Student: The target is an addiction module toxin of the HicA family. What is its binding site like?

Tutor: It spans a helix, strands and nearby loops, mixing hydrophobic patches with polar and charged groups. All structures and binding effects here are computed, and would need confirming by experiment.

Student: Here is the target: MPKLPVISYKKLVKILVKFGFQLDHTTGSHFIFYHPQTKKRAVVPRHLKDLPKGTLMSILREAGIGKEELGKR

And here is the starting binder, a nanobody: QVQLQESGGGLVQAGGSLRLSCAASGTDVSSNFMGWYRQAPGKQREWVAGIDSDGDTFYADFVKGRFTISRDNAKNTVFLQMNSLKPEDTAVYYCNRLEGSGGPGSGPWGKGTQVTVSS

Numbering each chain sequentially, how do they meet?

Tutor: Binder F33 in CDR1 rests against target L23, T26 and F31. In CDR2, F58 covers target Y9, K10, V13 and F31, while nearby aspartates engage Y9, K10, R46 and H47. CDR3 runs along target H25 and T26. This design is our first template, and stays so until a variant improves on it.

Student: What's the predicted effect of D54->H + F58->Q + G100->N on binding?

Tutor: Strongly negative. The variant cannot be placed reliably, so its contacts are unknown. Glutamine removes the ring covering target Y9 and F31, a plausible cost, but D54's hydrogen bond to target H47 is also at stake.

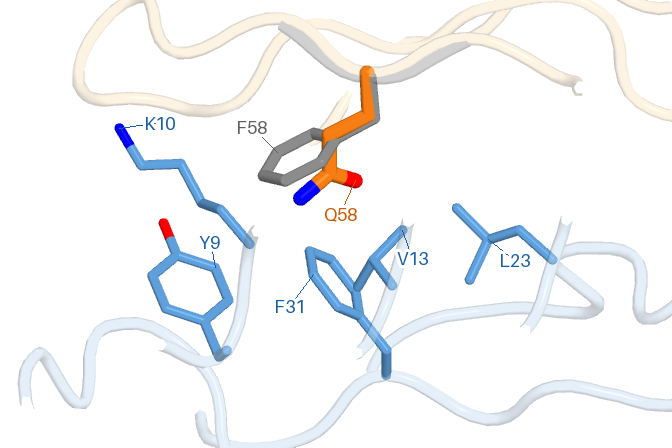
F58->Q overlaid on the template's pose near target Y9, K10, V13 and F31, with the old side chain gray, the new one orange and target residues blue. These views use one predicted model apiece and draw its polar contacts as dashes; the text follows the consensus of the predictions, so the two can differ.

Student: Is F33->V + D52->G + G100->D predicted to be favourable or unfavourable?

Tutor: Unfavourable, with no dependable binding geometry. Valine offers target L23 and F31 less surface than phenylalanine, and glycine cannot reproduce D52's salt bridge to target R46. Either could contribute.

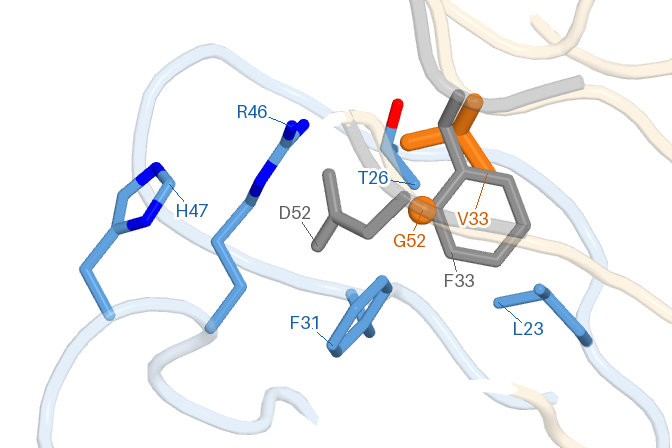
F33->V and D52->G beside target L23, T26, F31, R46 and H47.

Student: Is modelled binding diminished in the D56->F + F58->W + P104->Y variant?

Tutor: Yes, greatly, and its placement is uncertain. Phenylalanine cannot supply D56's hydrogen bond to target Y9 or salt bridge to K10, and two enlarged side chains may crowd that helix.

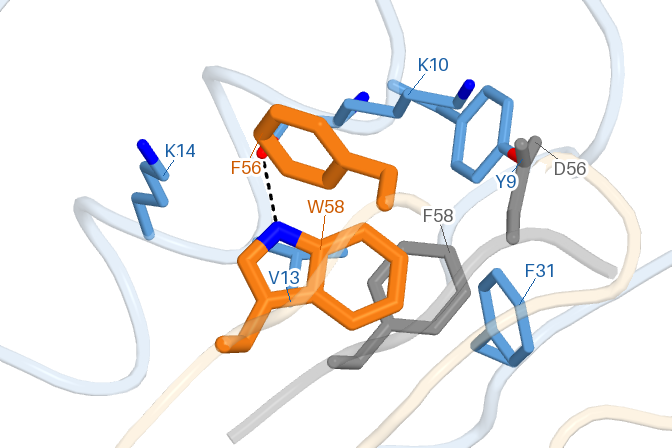
F58->W and D56->F beside target Y9, K10, V13 and F31.

Student: Choose a predicted label for D52->L + L98->Y + P104->I: beneficial, detrimental or neutral.

Tutor: Highly detrimental. No trustworthy complex emerges. Leucine removes the charge facing target R46, and tyrosine may fit poorly where L98 meets target L23, but both are inferences.

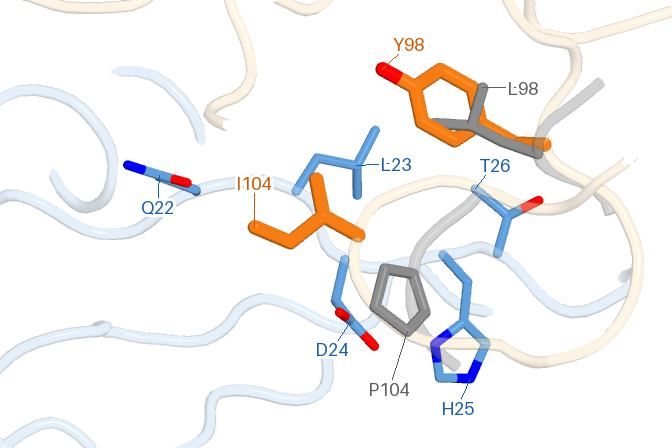
L98->Y and P104->I along target Q22 to T26.

Student: What's the expected effect of F58->W + E99->H + G105->T?

Tutor: Negative. W58 keeps target K10, V13 and F31 but loses Y9, and binder D54 and D56 lose their hydrogen bonds, suggesting that the larger ring displaces CDR2. H99 also gives up glutamate's hydrogen bond to target T26 and salt bridge to R46.

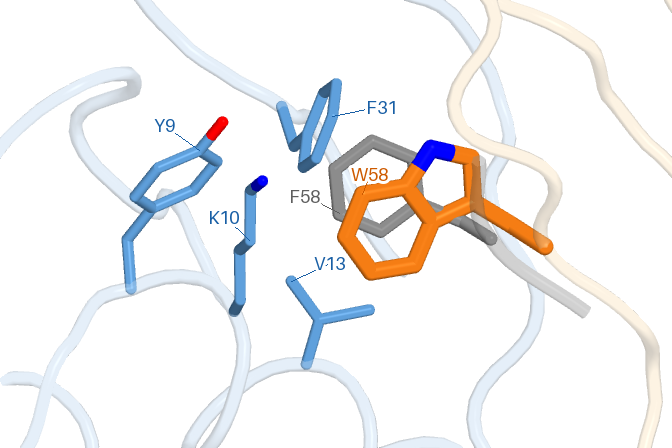
F58->W among target Y9, K10, V13 and F31.

Student: Do the predictions make D52->E + G103->Y + P104->S favourable or unfavourable?

Tutor: Favourable, so this becomes the template. E52 retains the salt bridge to target R46 and hydrogen bond to H47, and now also lies against F31 and H47. Its extra methylene plausibly improves the fit, although E99's hydrogen bond to target T26 disappears. Y103 and S104 only graze the target, but their contribution cannot be excluded.

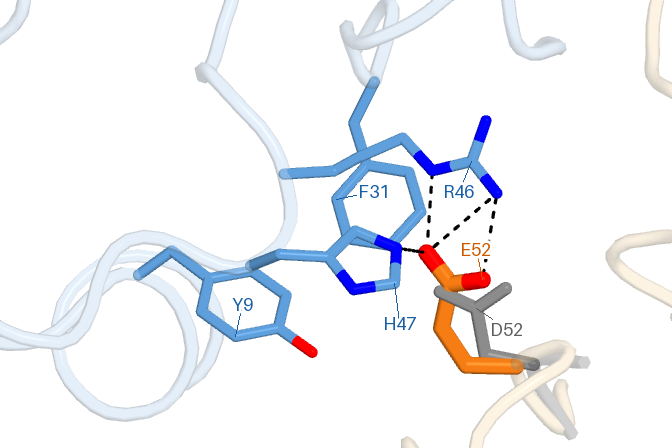
D52->E beside target Y9, F31, R46 and H47.

Student: Does S53->Q + L98->I + G105->P diminish predicted binding?

Tutor: Yes, sharply. Q53 gains a hydrogen bond to target R46, and I98's backbone gains one to T26. However, binder E99 loses its salt bridge to R46, and framework W47 its backbone hydrogen bond to target Q22. These exchanges don't clearly explain so large a drop.

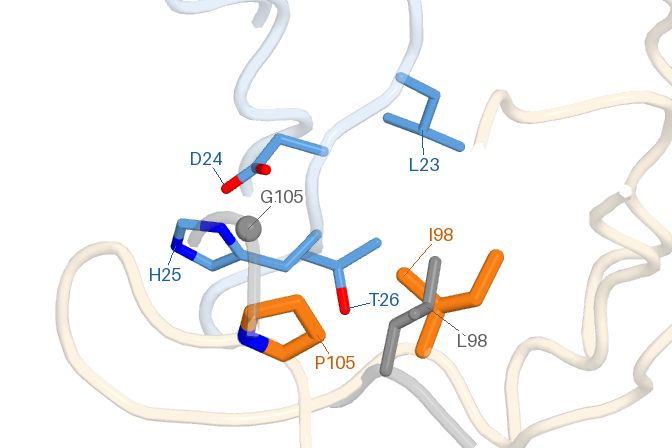
L98->I and G105->P along target L23 to T26.

Student: Which label do the predictions give D54->E + D56->G + F58->E?

Tutor: Severely detrimental, with the docking unresolved. Glycine removes the side chain bonded to target Y9, while E58 would bring charge to the hydrophobic surface of target V13 and F31. Stripping water from a carboxylate there is probably costly.

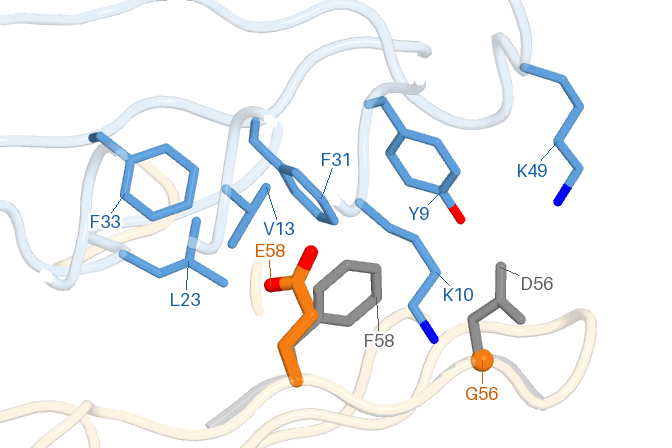
F58->E and D56->G overlaid on the template's pose near target Y9, K10, V13 and F31.

Student: What's the computed effect of D54->E + L98->P + S101->N?

Tutor: Positive, and all three mutations enter the template. The longer E54 hydrogen-bonds to target H47, which D54 only brushes in the outgoing template. P98 gives up target L23, keeps H25 and forms a backbone hydrogen bond with T26, so proline may hold CDR3 in a suitable shape. Binder E99 trades its salt bridge to target R46 for a hydrogen bond to T26. N101 makes no lasting contact.

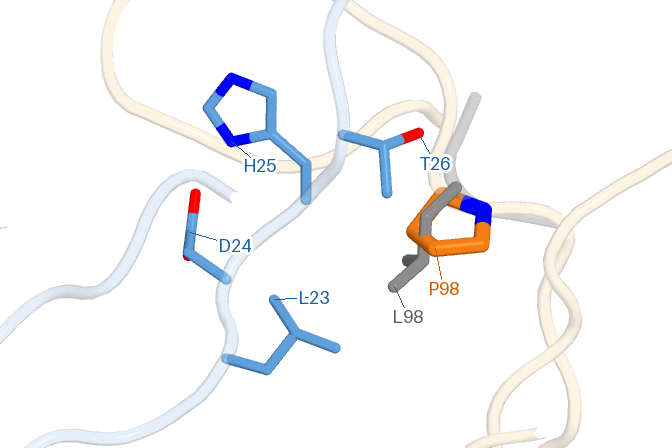
L98->P beside target L23, D24, H25 and T26.

Student: Is F33->Y + F58->R + Y103->Q expected to be favourable or unfavourable?

Tutor: Very unfavourable, and no arrangement is convincing. Arginine would replace F58's ring with a positive charge near target K10. Y33 adds a hydroxyl near hydrophobic target residues, and Q103 removes the ring now resting on target R41, so the cause is ambiguous.

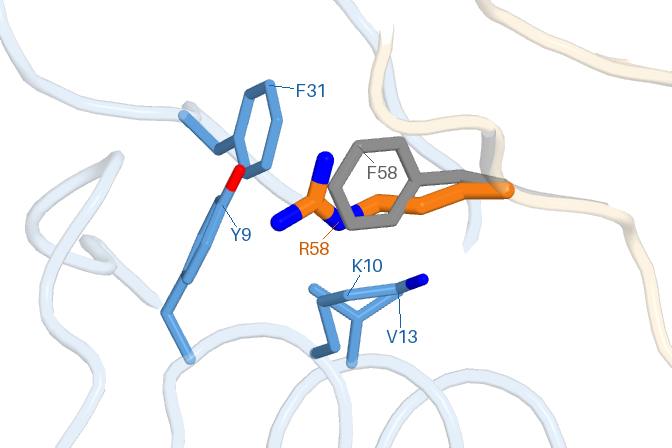
F58->R overlaid on the template's pose near target Y9, K10, V13 and F31.

Student: Is predicted binding diminished with Y59->N + E99->I + Y103->T?

Tutor: Yes, by a lot, leaving the new contacts unknown. In the template, E99 hydrogen-bonds to target T26 and the backbone of G28. Isoleucine's side chain can do neither, which may be part of the cost.

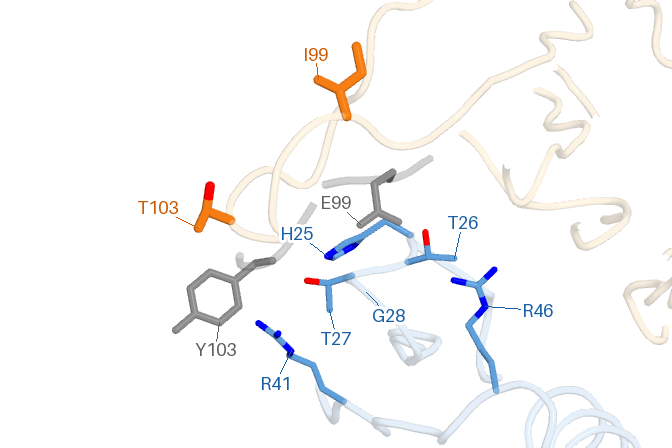
E99->I and Y103->T overlaid on the template's pose near target T26, T27, G28 and R41.

Student: Beneficial, detrimental or neutral: what is predicted for F33->L + D56->F + F58->Y?

Tutor: Strongly detrimental, without a reliable structure. Both binder phenylalanines touching target F31 change, and D56's hydrogen-bonding group goes. Tyrosine looks conservative, but this variant cannot tell us whether it would be tolerated alone.

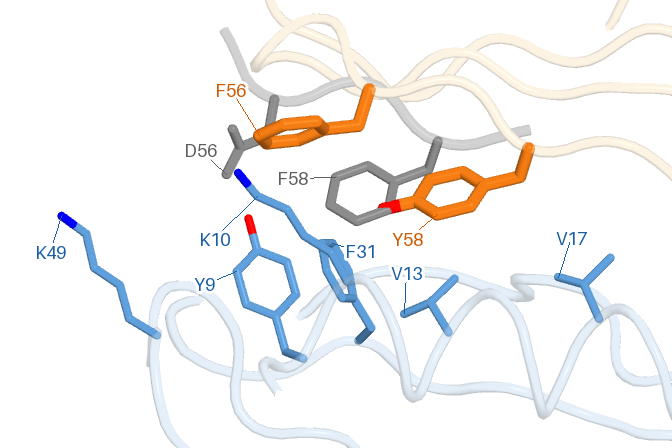
F58->Y and D56->F beside target Y9, K10, V13 and F31.

Student: How does F58->L + Y59->H + E99->D affect modelled binding?

Tutor: Very negatively. L58 keeps target K10, V13 and F31 but misses Y9. D99 only skims target T26 to G28, losing glutamate's hydrogen bonds, and binder E52 no longer sits against target H47. The mutations at 58 and 99 preserve general chemistry while shrinking the side chain, suggesting that reach matters.

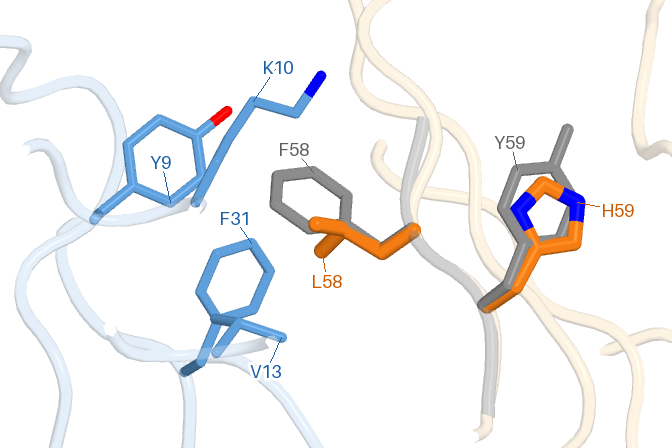
F58->L and Y59->H with target Y9, K10, V13 and F31.

Student: Is F33->Y + E52->D + E99->S favourable or unfavourable for predicted binding?

Tutor: Highly unfavourable. The binder's position is unclear, but shorter side chains at 52 and 99 could fall short of target R46 and G28, respectively. Y33's hydroxyl may add to the problem.

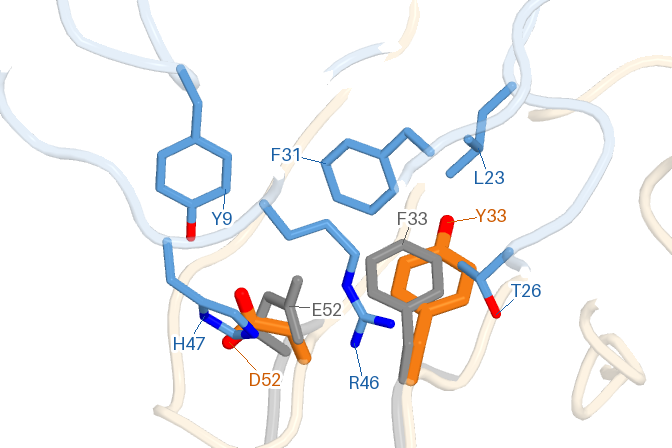
E52->D and F33->Y overlaid on the template's pose near target L23, F31, R46 and H47.

Student: Is binding expected to diminish with E52->D + N101->T + Y103->G?

Tutor: Yes. D52 loses glutamate's salt bridge to target R46 and close fit against F31 and H47, while binder D56 loses its hydrogen bond to target Y9. That supports a longer acid at 52, although G103 also gives up target R41.

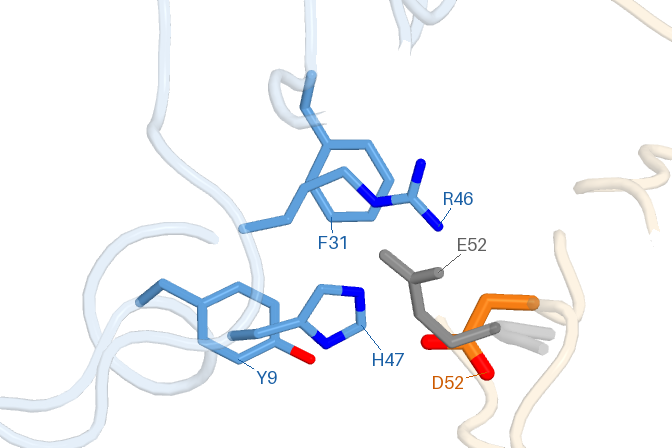
E52->D beside target Y9, F31, R46 and H47.

Student: What label fits the prediction for E99->S + N101->Y + Y103->G?

Tutor: Very detrimental, with no credible placement. Serine is probably too short to reproduce E99's contacts with target T26 to G28, and glycine at 103 may loosen CDR3. Y101's role is unknown.

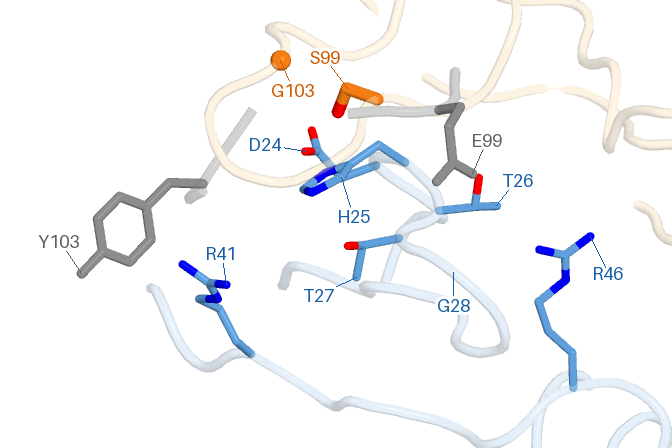
E99->S and Y103->G overlaid on the template's pose near target T26, T27, G28 and R41.

Student: What's the predicted effect of G100->N + Y103->L + G105->S?

Tutor: Positive, making this the template. Where Y103 leans on target R41, L103 settles against Q22 and D24 and hydrogen-bonds to D24 through its backbone. N100 keeps the backbone pairing with target T26 and bonds to T27 through its side chain, where glycine uses its backbone. S105 has no persistent contact. The gain plausibly comes from CDR3 pairing with more of the target's strand.

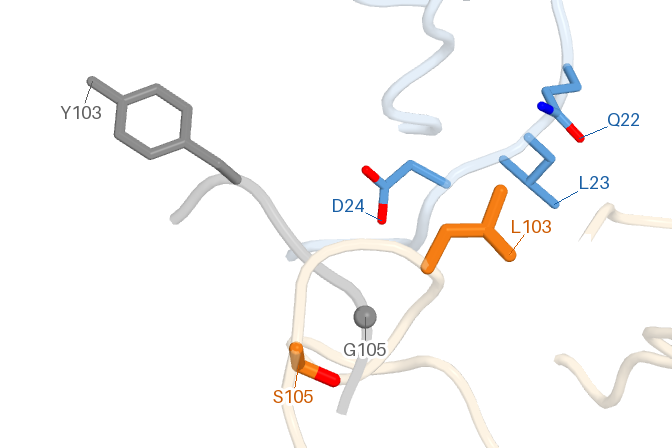
Y103->L and G105->S near target Q22, L23 and D24, with the earlier binder overlaid on the variant's pose.

Student: Does P98->L + N100->G + G102->K come out favourable or unfavourable?

Tutor: Strongly unfavourable for predicted binding. Backbone pairing with target T26 survives and K102 meets H25, but the hydrogen bond to T27 goes. Binder W47 and L103 also lose their packing against target Q22, and framework Y37 its hydrogen bond to target D24, suggesting a wider shift along the strand.

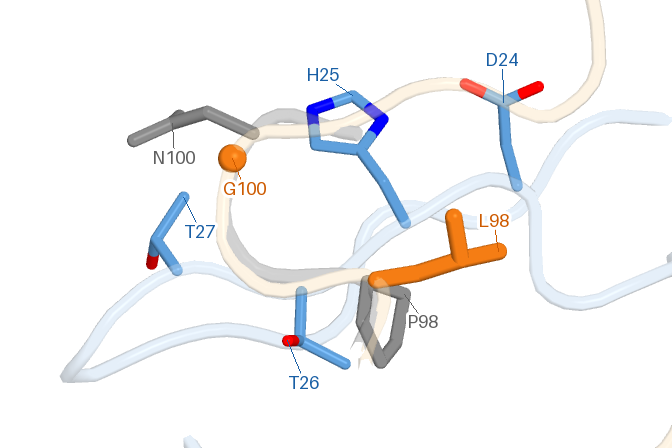
P98->L and N100->G along target D24 to T27.

Student: Is computed binding diminished in the Y59->T + L103->I + S104->G variant?

Tutor: Yes, diminished. I103 still contacts target D24 but loses Q22 and the backbone-to-backbone bond, perhaps because isoleucine branches closer to the main chain. G104 lacks serine's hydrogen bond to D24. Binder E52 and D56 also lose contacts with target H47 and Y9, while position 59 stays peripheral.

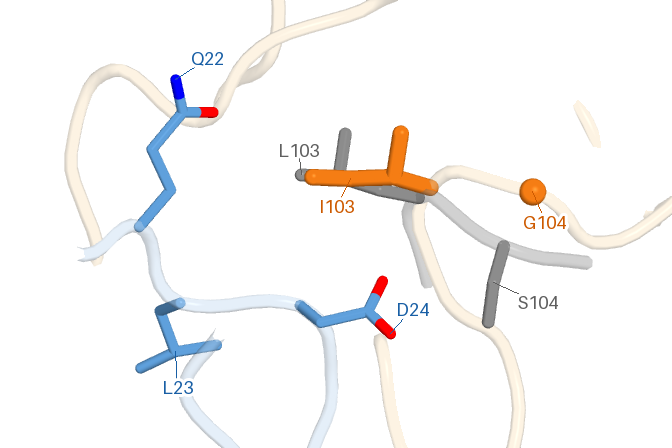
L103->I and S104->G beside target Q22, L23 and D24.

Student: Which design is best overall?

Tutor: The one carrying D52->E + D54->E + L98->P + G100->N + S101->N + G103->L + P104->S + G105->S. Its predicted binding is far better than the starting design's, and its interface is modelled with confidence.

Its sequence is: QVQLQESGGGLVQAGGSLRLSCAASGTDVSSNFMGWYRQAPGKQREWVAGIESEGDTFYADFVKGRFTISRDNAKNTVFLQMNSLKPEDTAVYYCNRPENNGLSSSGPWGKGTQVTVSS

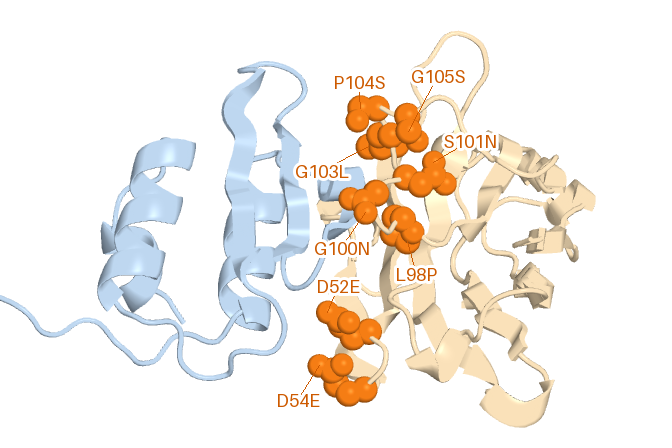
The final complex, with the target pale blue, the binder pale orange and side chains that differ from the start as orange spheres.

Student: So what does this target want from a binder?

Tutor: The mutations come in groups, so individual preferences are inferences. The predictions favour phenylalanines at binder 33 and 58 around target F31, with F58 also reaching Y9. Around them they favour acids: E52 for target R46, E54 for H47 and D56 for Y9. Framework Y37, W47 and D61 add contacts from target V17 to D24, though no variant tests them.

In CDR3, they favour a backbone that pairs with target D24 and T26. That goes with proline at 98, a long hydrogen-bond acceptor in E99, asparagine at 100 for target T27, leucine at 103 against Q22 and serine at 104 for D24.

They disfavour variants that resize F33 or F58 or make them more polar, remove the acid at 52 or 56, or shorten E52 or E99. Even similar residues, such as aspartate for glutamate or isoleucine for leucine, deserve caution, because reach and shape appear to matter alongside chemical class.